# An antibody Fv against the PpiC domain of SurA

The starting design was an antibody Fv set against the PpiC domain of the chaperone SurA from Shewanella sp. All structures here were computed, and every effect on binding is a prediction drawn from them rather than a measurement.

Target sequence: DVEYQIGHILIDVPNNPNSEQLEASSKRANAVLERLKSGEDFRRTAIASSSGPKALEGGIWDYMNINEMPTLFAEVINGAKKGDIIGPIKSGAGFHIIKIMD

Starting design: VH: QVQLVQSGAEVKKPGSSVKVSCKASGYTFTDSTINWVRQAPGQGLEWMGRILINIGNTDYNGKFKGRVTITADKSTSTAYMELSSLRSEDTAVYYCARLSAVNPEFHYWGQGTLVTVSS VL: DIVMTQTPLSLPVTPGEPASISCRSSKSLLGSGGIILLYWYLQKPGQSPQLLIYQVSDRASGVPDRFSGSGSGTDFTLKISRVEAEDVGVYYCAQLQRLPLTFGGGTKVEIK

Folding the sequences together gives this model.
């Protein structure tokens, strides 16, 4: 039974965003992604930029078996390798950036 | 164009097994999760299980625990679902489907395979 | 397991009139990060299901704007502003949030 750990960053959008608000959030998400890909520490970036759960704890979730995690994250793990940073993934809440920690 | 093409209809006796195939084309098979969903005549949709193609992990609906086996052959881009110890209530159309969460518009269903279980 | 309860089970409509279908989940579908994996499918007679609405409210490619989805938490609605003859079939909501994936019982929309 292999367990996985993910890091998660959410760059939120306002409720019922207009196209300018959505574009602004998209640009913020891409800027965050570029900082992470250039080597910025994931935990510090999550503390600084994430609106998601566990943001103040660096965005790092507990270890889980793949069948215990939300289907979105299981799919990300299927398509990626340890250390990969995936995103931005758009949703109604904003833009998600996911890192495969371990 | 993306396609999921399933094997043909089958007539089976109670107690036997059936193995339905699902061949994918038009996208990178290993990027996907293949789900199996069945629909008894006149009834709704019932999820049976899934396989994460790249890492090979399978998960099954507990309702079918012990009777369903899902596999995949990456070299032929084909997923399989085998249902054992067939009963008359297993008569249904069986679908394979890619139901992506990460790429939420990538939802593709096979054409369905009718499996009839009768004495 | 998250039970999806769909009402009504049968919905006869006059062409040109609106239709509304309710889907309720037994547990909140508000996932981590605010993603709600609530989907609507249409199964036309003799066909495989086809995606209409993803993530509560986003229309799939090619789906007319007379279809709209809304909701949050446990209560979700699919609306058809003006039903056309090609809209007949069985509509299913589904949650893809957690395993096992579960579907509503279906709503048969037919022309009366």
């Amino acid at each position: 039974d292999v367990e996985y750990q993910i890091g998660h960053i959410l760059i939120d959008v306002p409720n019922n965003p207009n196209s300018e608000q959505l574009e602004a959030s998209s640009k913020r998400a891409n800027a965050v992604l570029e900082r992470l890909k250039s080597g910025e520490d994931f935990r510090r970036t999550a503390i600084a930029s994430s609106s998601g759960p566990k943001a103040l704890e660096g965005g790092i979730w507990d270890y889980m078996n793949i069948n215990e995690m939300p289907t979105l994250f299981a799919e990300v793990i299927n398509g990626a390798k340890k250390g990969d940073i995936i995103g931005p993934i758009k949703s109604g809440a904003g833009f998600h950036i996911i890192k495969i920690m371990d | 164009q993306v396609q999921l093409v399933q094997s043909g209809a089958e007539v089976k006796k109670p107690g036997s097994s059936v193995k339905v195939s699902c061949k994918a084309s038009g996208y990178t098979f290993t990027d996907s999760t293949i789900n199996w969903v069945r629909q008894a005549p006149g009834q709704g949709l019932e999820w049976m299980g899934r396989i994460l193609i790249n890492i090979g992990n399978t998960d099954y609906n507990g309702k079918f625990k012990g009777r369903v086996t899902i596999t995949a052959d990456k070299s032929t881009s084909t997923a399989y679902m085998e249902l054992s110890s067939l009963r008359s209530e297993d008569t249904a159309v069986y679908y394979c489907a890619r139901l992506s969460a990460v790429n939420p518009e990538f939802h593709y269903w096979g054409q369905g395979t009718l499996v009839t279980v009768s004495s | 397991d998250i039970v999806m309860t769909q009402t009504p089970l049968s919905l006869p409509v006059t062409p040109g009139e609106p239709a509304s279908i309710s889907c309720r989940s037994s547990k909140s579908l508000l996932g981590s990060g605010g993603i709600i994996l609530l989907y609507w499918y249409l199964q036309k007679p003799g066909q495989s299901p086809q995606l209409l609405i993803y993530q509560v409210s986003d229309r799939a490619s090619g789906v007319p704007d007379r279809f709209s989805g809304s909701g949050s938490g446990t209560d979700f609605t699919l609306k058809i502003s003006r039903v056309e003859a090609e809209d007949v079939g069985v509509y299913y909501c589904a949650q893809l949030q957690r395993l096992p994936l579960t579907f509503g019982g279906g709503t048969k929309v037919e022309i009366k």

Numbering runs sequentially along each chain. The prefixes H: and L: mark the binder's heavy and light chains, and target residues have no prefix.

The heavy chain's first two binding loops converged on the target's helical residue N78, while its third met L72 and E75. The light chain's third loop held T71, and its first reached W61, S91 and H96. Each trial was compared with the parent sequence, the best design up to that point.

## Trial 1: H:L52I

H:L52, which lay against I66 and N78, was replaced by isoleucine. The binder with H:L52I was predicted to underperform the parent sequence by a wide margin. No reliable pose emerged, but since the residues are isomers, shape probably mattered more than hydrophobicity.

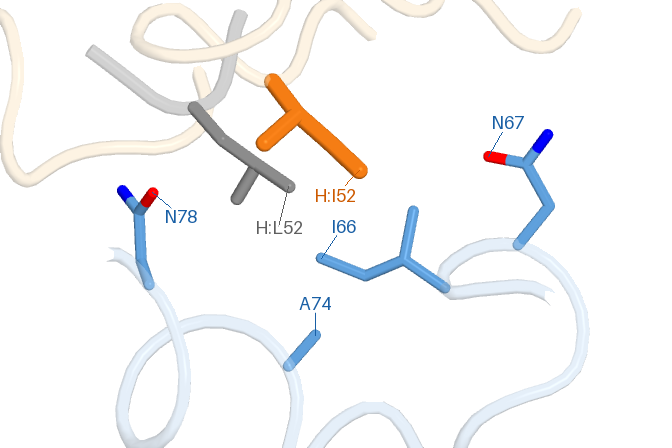
H:L52I near I66, N67, A74 and N78, with the old side chain gray, the new one orange and target residues blue. These views use one predicted model apiece and draw its polar contacts as dashes; the text goes by what most predictions agree on, which may be fewer bonds.

## Trial 2: H:I55V/H:V102L

H:I55, whose backbone bonded to N78, was shortened to valine. H:V102, which touched L72 and E75 and made a backbone hydrogen bond to the latter, became leucine. This binder was predicted to hold the target more loosely. It could not be placed with confidence, and neither replacement could be singled out.

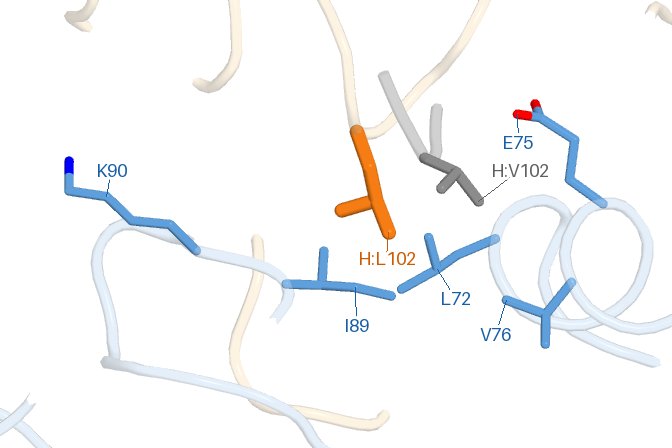
H:V102L, overlaid on the parent's pose, beside L72, E75, V76 and I89.

## Trial 3: H:L52S/H:V102Y

Serine replaced H:L52 beside I66 and N78, and tyrosine replaced H:V102 beside L72 and E75. Relative to the parent sequence, the pair made the modeled interaction far weaker. Lost nonpolar contact at H:52 and crowding at H:102 were both plausible, though there was no dependable pose to confirm either.

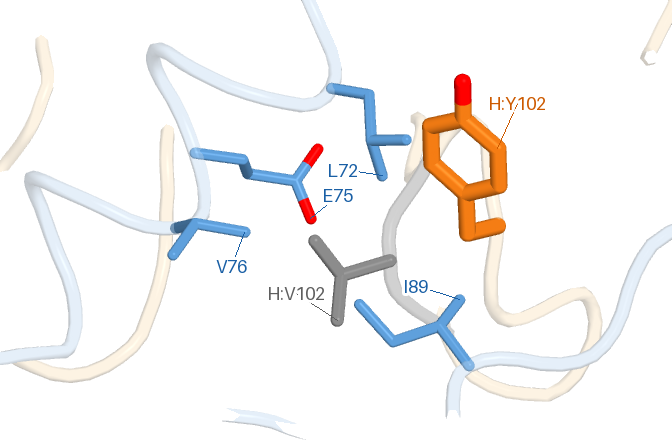
H:V102Y, overlaid on the parent's pose, among L72, E75, V76 and I89.

## Trial 4: H:L99M/L:I35V

H:L99, which only grazed E75, became methionine, and L:I35, which rested on S91 and H96, became valine. With these replacements, computed binding came out much weaker than for the parent sequence. Both were chemically conservative, and the uncertain pose left the loss unexplained.

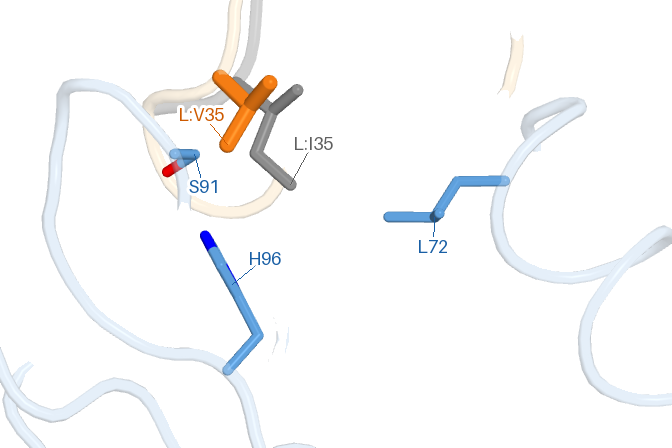
L:I35V, superimposed on the parent's pose, near L72, S91 and H96.

## Trial 5: H:N54S

Serine replaced H:N54, which lay against N78 in a reciprocal arrangement, each asparagine's side chain bonding to the other's backbone. The prediction was a probable large loss in affinity. The new contacts were unresolved, but serine may have been too short to complete that exchange. The starting design remained the parent sequence.

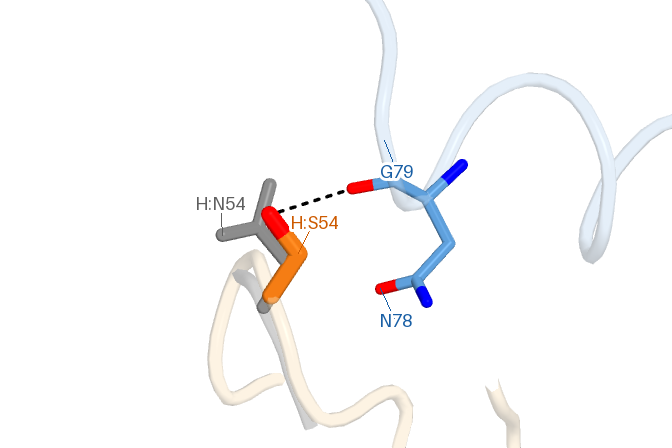
H:N54S beside N78 and G79.

## Trial 6: L:G33W/L:L99Y

Tryptophan replaced L:G33, which skimmed a surface including H8, P53 and H96, and tyrosine replaced L:L99 against T71. The resulting binder was predicted to outbind the parent sequence, and both replacements were carried forward.

L:W33 spread over H8, W61, P70, L72 and F73, a largely aromatic and nonpolar patch suited to an indole ring, while L:Y99 stayed on T71. Hydrogen bonds also appeared from H:R50 and the H:T58 backbone to N67, and from the H:T30 backbone to N78. The gain could have come from either replacement or from both.

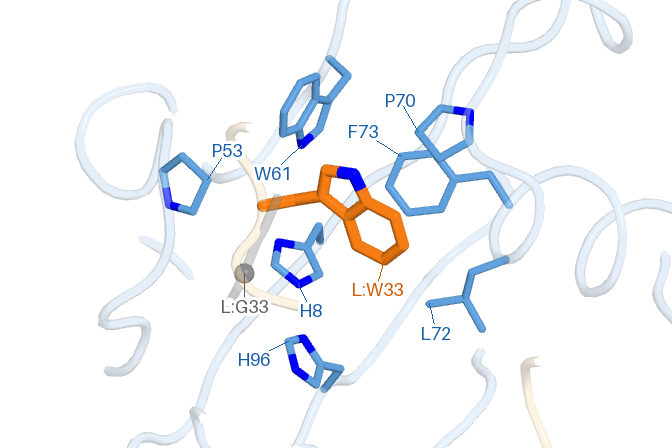
L:G33W among H8, W61, P70, L72 and F73.

## Trial 7: H:S32A/H:S100G

H:S32, bonded through its backbone to N78, became alanine, and H:S100, hydrogen-bonded to E75, became glycine. This binder was expected to hold the target about as well as the parent sequence, which was retained. Both new residues only brushed their former partners, suggesting that these bonds contributed little on balance.

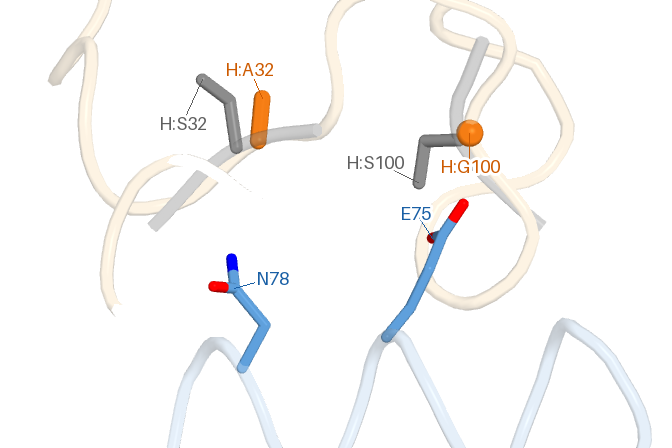
H:S32A/H:S100G with E75 and N78.

## Trial 8: H:T33I/L:S32P

Isoleucine replaced H:T33, which had no consistent target contact, and proline replaced L:S32 against W61. Relative to the parent sequence, the pair made the predicted interaction stronger, and both were kept.

H:I33 now leaned on E75, and L:P32 stayed against W61. H:N57 bonded to N67 as H:T58 let go, and the L:G34 backbone bonded to S91. Isoleucine may have covered the nonpolar stem of the glutamate, while proline may have stiffened its loop against the aromatic ring. Their contributions were not separated.

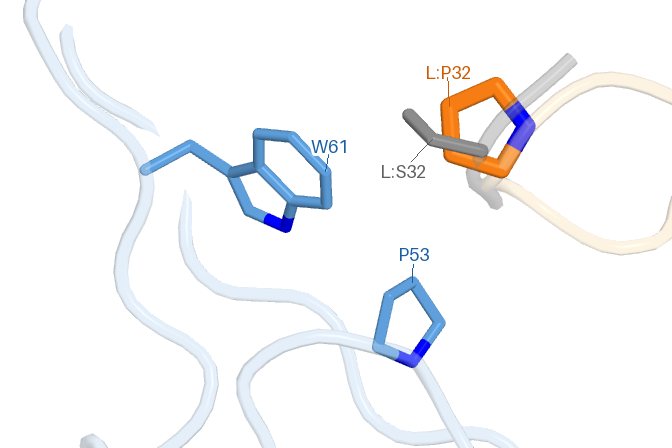
L:S32P beside P53 and W61.

## Trial 9: H:N54S/H:S100R

Serine again replaced H:N54, the reciprocal partner of N78, while arginine replaced H:S100, which bonded to E75. With this pair, modeled binding came out weaker than for the parent sequence.

H:R100 formed a salt bridge with E75. H:S54 stayed against N78 but lacked the bond to its backbone, and H:T30 and L:G34 lost their bonds too. Since H:N54S alone had fared badly on the starting design, it was the likelier cause, and the salt bridge did not rescue the pair.

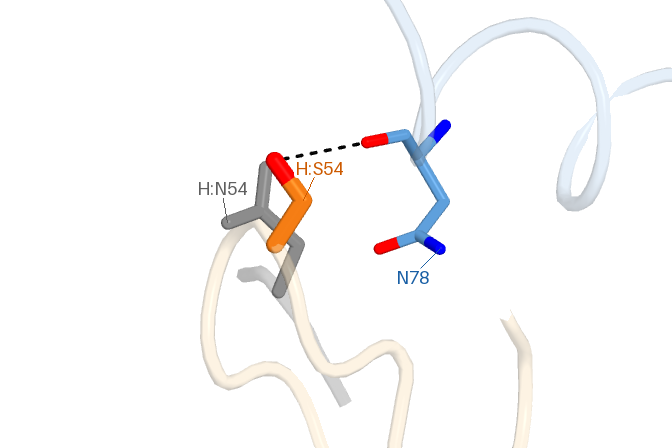
H:N54S next to N78.

## Trial 10: L:Q97T

Threonine replaced L:Q97, which held T71 through backbone hydrogen bonds. The prediction was that affinity probably did not really change, and the parent sequence stood. The bonds to T71 survived amid shifts elsewhere, consistent with a contact that depended little on the side chain.

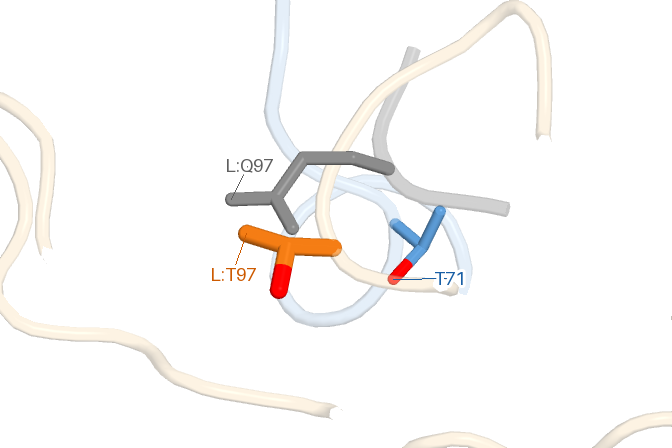
L:Q97T next to T71.

## Trial 11: H:I33P/H:S100T

H:I33, resting on E75, became proline, and H:S100, bonded to the same glutamate, became threonine. This binder was predicted to underperform the parent sequence.

Both contacts with E75 persisted, but H:S32 lost its bond to N78 and H:N57 left I66. Proline might have distorted its loop. However, the H:S32 bond had seemed expendable in trial 7, so the contacts gave no clear explanation.

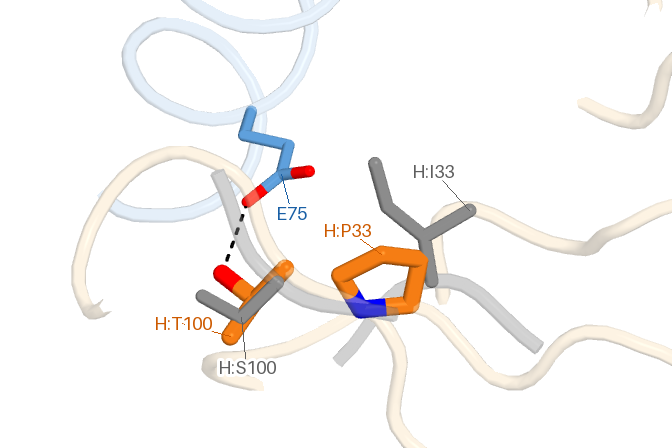
H:I33P/H:S100T around E75.

## Trial 12: H:S100E/L:G34D

Acidic residues replaced H:S100, which bonded to E75, and L:G34, whose backbone bonded to S91. The resulting binder was computed to hold the target more loosely.

H:E100 brought its negative charge close to E75, while H:A101 and H:V102 lost their packing against L72 and E75, respectively. L:D34 gave up the S91 bond and scarcely reached A93. Charge repulsion was a likely contributor, though losing the glycine may also have mattered.

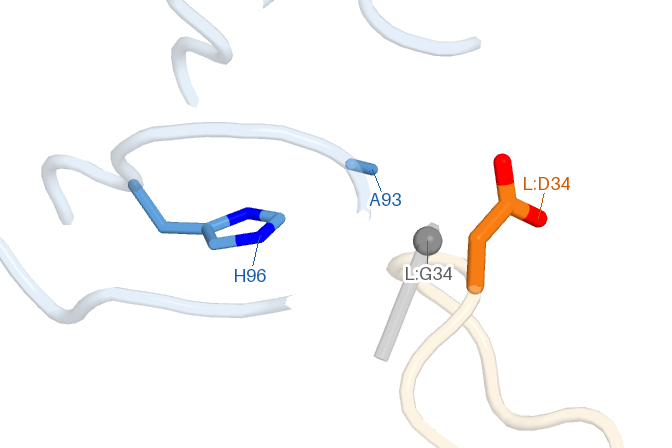
L:G34D near A93 and H96.

## Trial 13: H:N54Y

Tyrosine replaced H:N54 in its two-way hydrogen bonding with N78. Relative to the parent sequence, this made the predicted interaction weaker.

H:Y54 lay against N78 and G79 and kept its own backbone bond, but the bond to the backbone of N78 disappeared, along with some light-chain contacts. Serine had lost the same bond, suggesting that asparagine's reach and amide group were what counted.

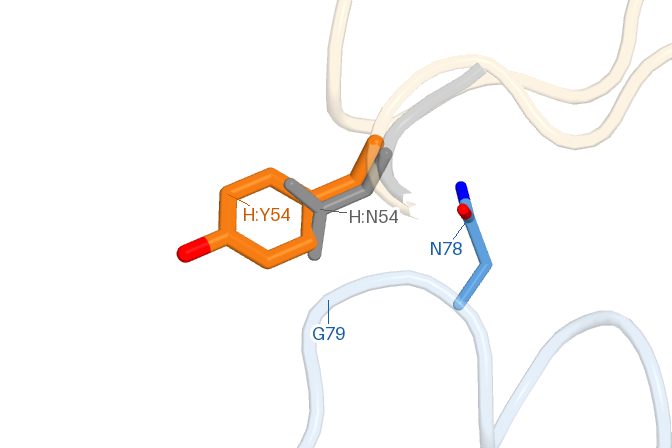
H:N54Y beside N78 and G79.

## Trial 14: H:R50L/L:G34I

Leucine replaced H:R50, which bonded to N67, and isoleucine replaced L:G34, whose backbone bonded to S91. With these replacements, computed binding came out weaker than for the parent sequence.

H:L50 made no lasting contact, and H:N57 also released N67. L:I34 touched P53 and A93 but, like aspartate before it, lost the S91 bond. Glycine may have allowed a loop shape that larger residues resisted, although the losses at N67 offered another explanation.

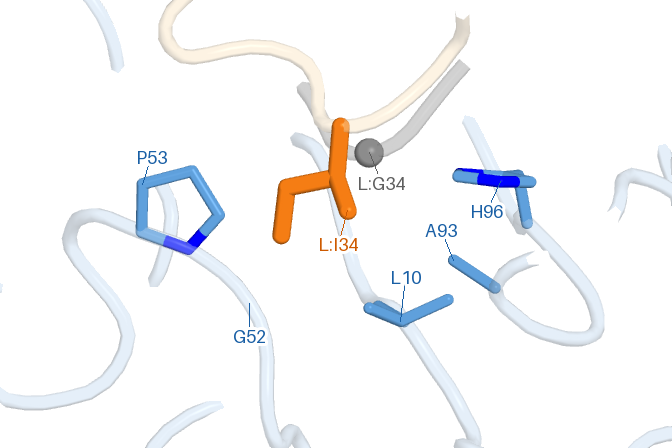
L:G34I near L10, P53, A93 and H96.

## Trial 15: L:W33G

L:W33, which covered H8, W61, P70 and F73 and bonded through its backbone to H96, was returned to glycine. The prediction was probably no real difference in affinity, and the parent sequence kept its tryptophan.

Glycine made only glancing contacts, but L:P32 picked up P70 and F73, perhaps compensating. The tryptophan's broad footprint thus seemed dispensable here. This did not settle the credit for trial 6, when the proline had been absent.

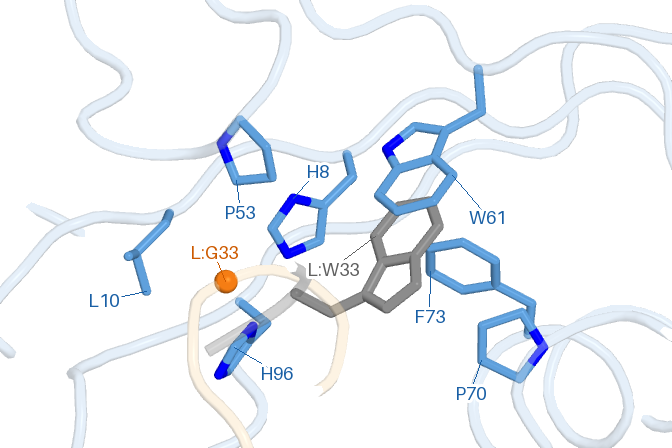
L:W33G among H8, W61, P70, F73 and H96.

## Trial 16: H:I55K

Lysine replaced H:I55, which engaged N78 only through its backbone. The binder with H:I55K was predicted to outbind the parent sequence, and the replacement was kept.

H:K55 retained that bond, lay along I77 and N78, and hydrogen-bonded to the backbone of A80. Its long hydrocarbon stem and terminal amine probably suited a site offering both a packing surface and a carbonyl. Elsewhere, H:I33 gained A74, L:I35 gained F73 and L:Y99 gained I66, while H:L52 and H:N57 left I66 and H:R50 released N67.

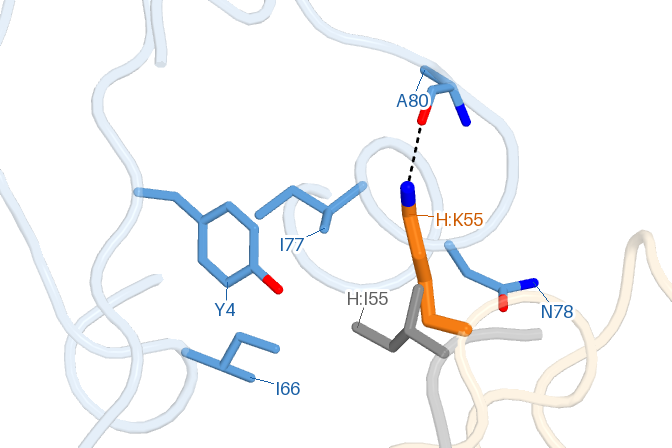
H:I55K near Y4, I77, N78 and A80.

## The design with H:T33I/H:I55K/L:S32P/L:G33W/L:L99Y

The best design overall combined the replacements from trials 6, 8 and 16. It was predicted to bind far better than the starting design, and its interface was modeled with confidence.

Final sequence: VH: QVQLVQSGAEVKKPGSSVKVSCKASGYTFTDSIINWVRQAPGQGLEWMGRILINKGNTDYNGKFKGRVTITADKSTSTAYMELSSLRSEDTAVYYCARLSAVNPEFHYWGQGTLVTVSS VL: DIVMTQTPLSLPVTPGEPASISCRSSKSLLGPWGIILLYWYLQKPGQSPQLLIYQVSDRASGVPDRFSGSGSGTDFTLKISRVEAEDVGVYYCAQLQRYPLTFGGGTKVEIK

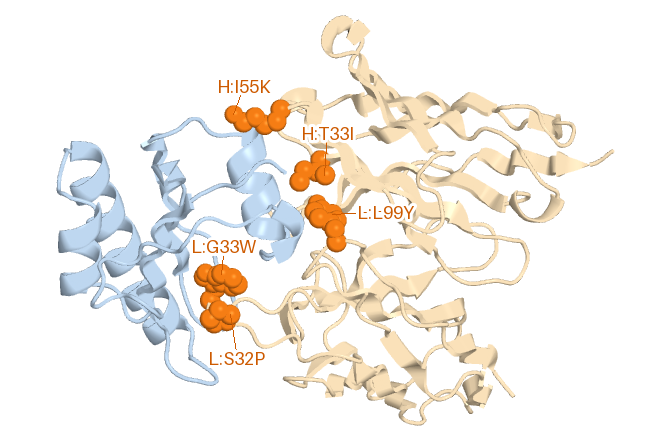
The final complex, with the target pale blue, the binder pale orange and side chains that differ from the start as orange spheres.

## What the target wanted from a binder

The predictions favored surrounding N78 with heavy-chain backbone hydrogen bonds, supported by leucine at H:52, asparagine at H:54 and a lysine at H:55 long enough to reach A80. Single replacements backed each of these side-chain preferences.

Around L72 and E75, the favored design used backbone bonds and compact nonpolar side chains at H:101 and H:102, a small neutral residue at H:100, and isoleucine at H:33. T71 was held by the backbones of L:96 and L:97, with tyrosine at L:99 alongside. Proline at L:32 met W61, glycine at L:34 bonded to S91, and isoleucine at L:35 covered L72, F73 and H96. These side-chain choices were less certain, resting on paired replacements or contacts alone. In the backgrounds tested, L:97 tolerated threonine and L:33 accepted either tryptophan or glycine.

The predictions argued against reshaping H:L52 or giving up the amide of H:N54. More tentatively, they disfavored charge at H:100, extra bulk at H:102 and a side chain at L:34. Proline at H:33, leucine at H:50, methionine at H:99 and valine at L:35 also appeared only in pairs predicted to bind less well. Neither chemical similarity nor an added salt bridge was enough to guarantee that predicted binding would be preserved.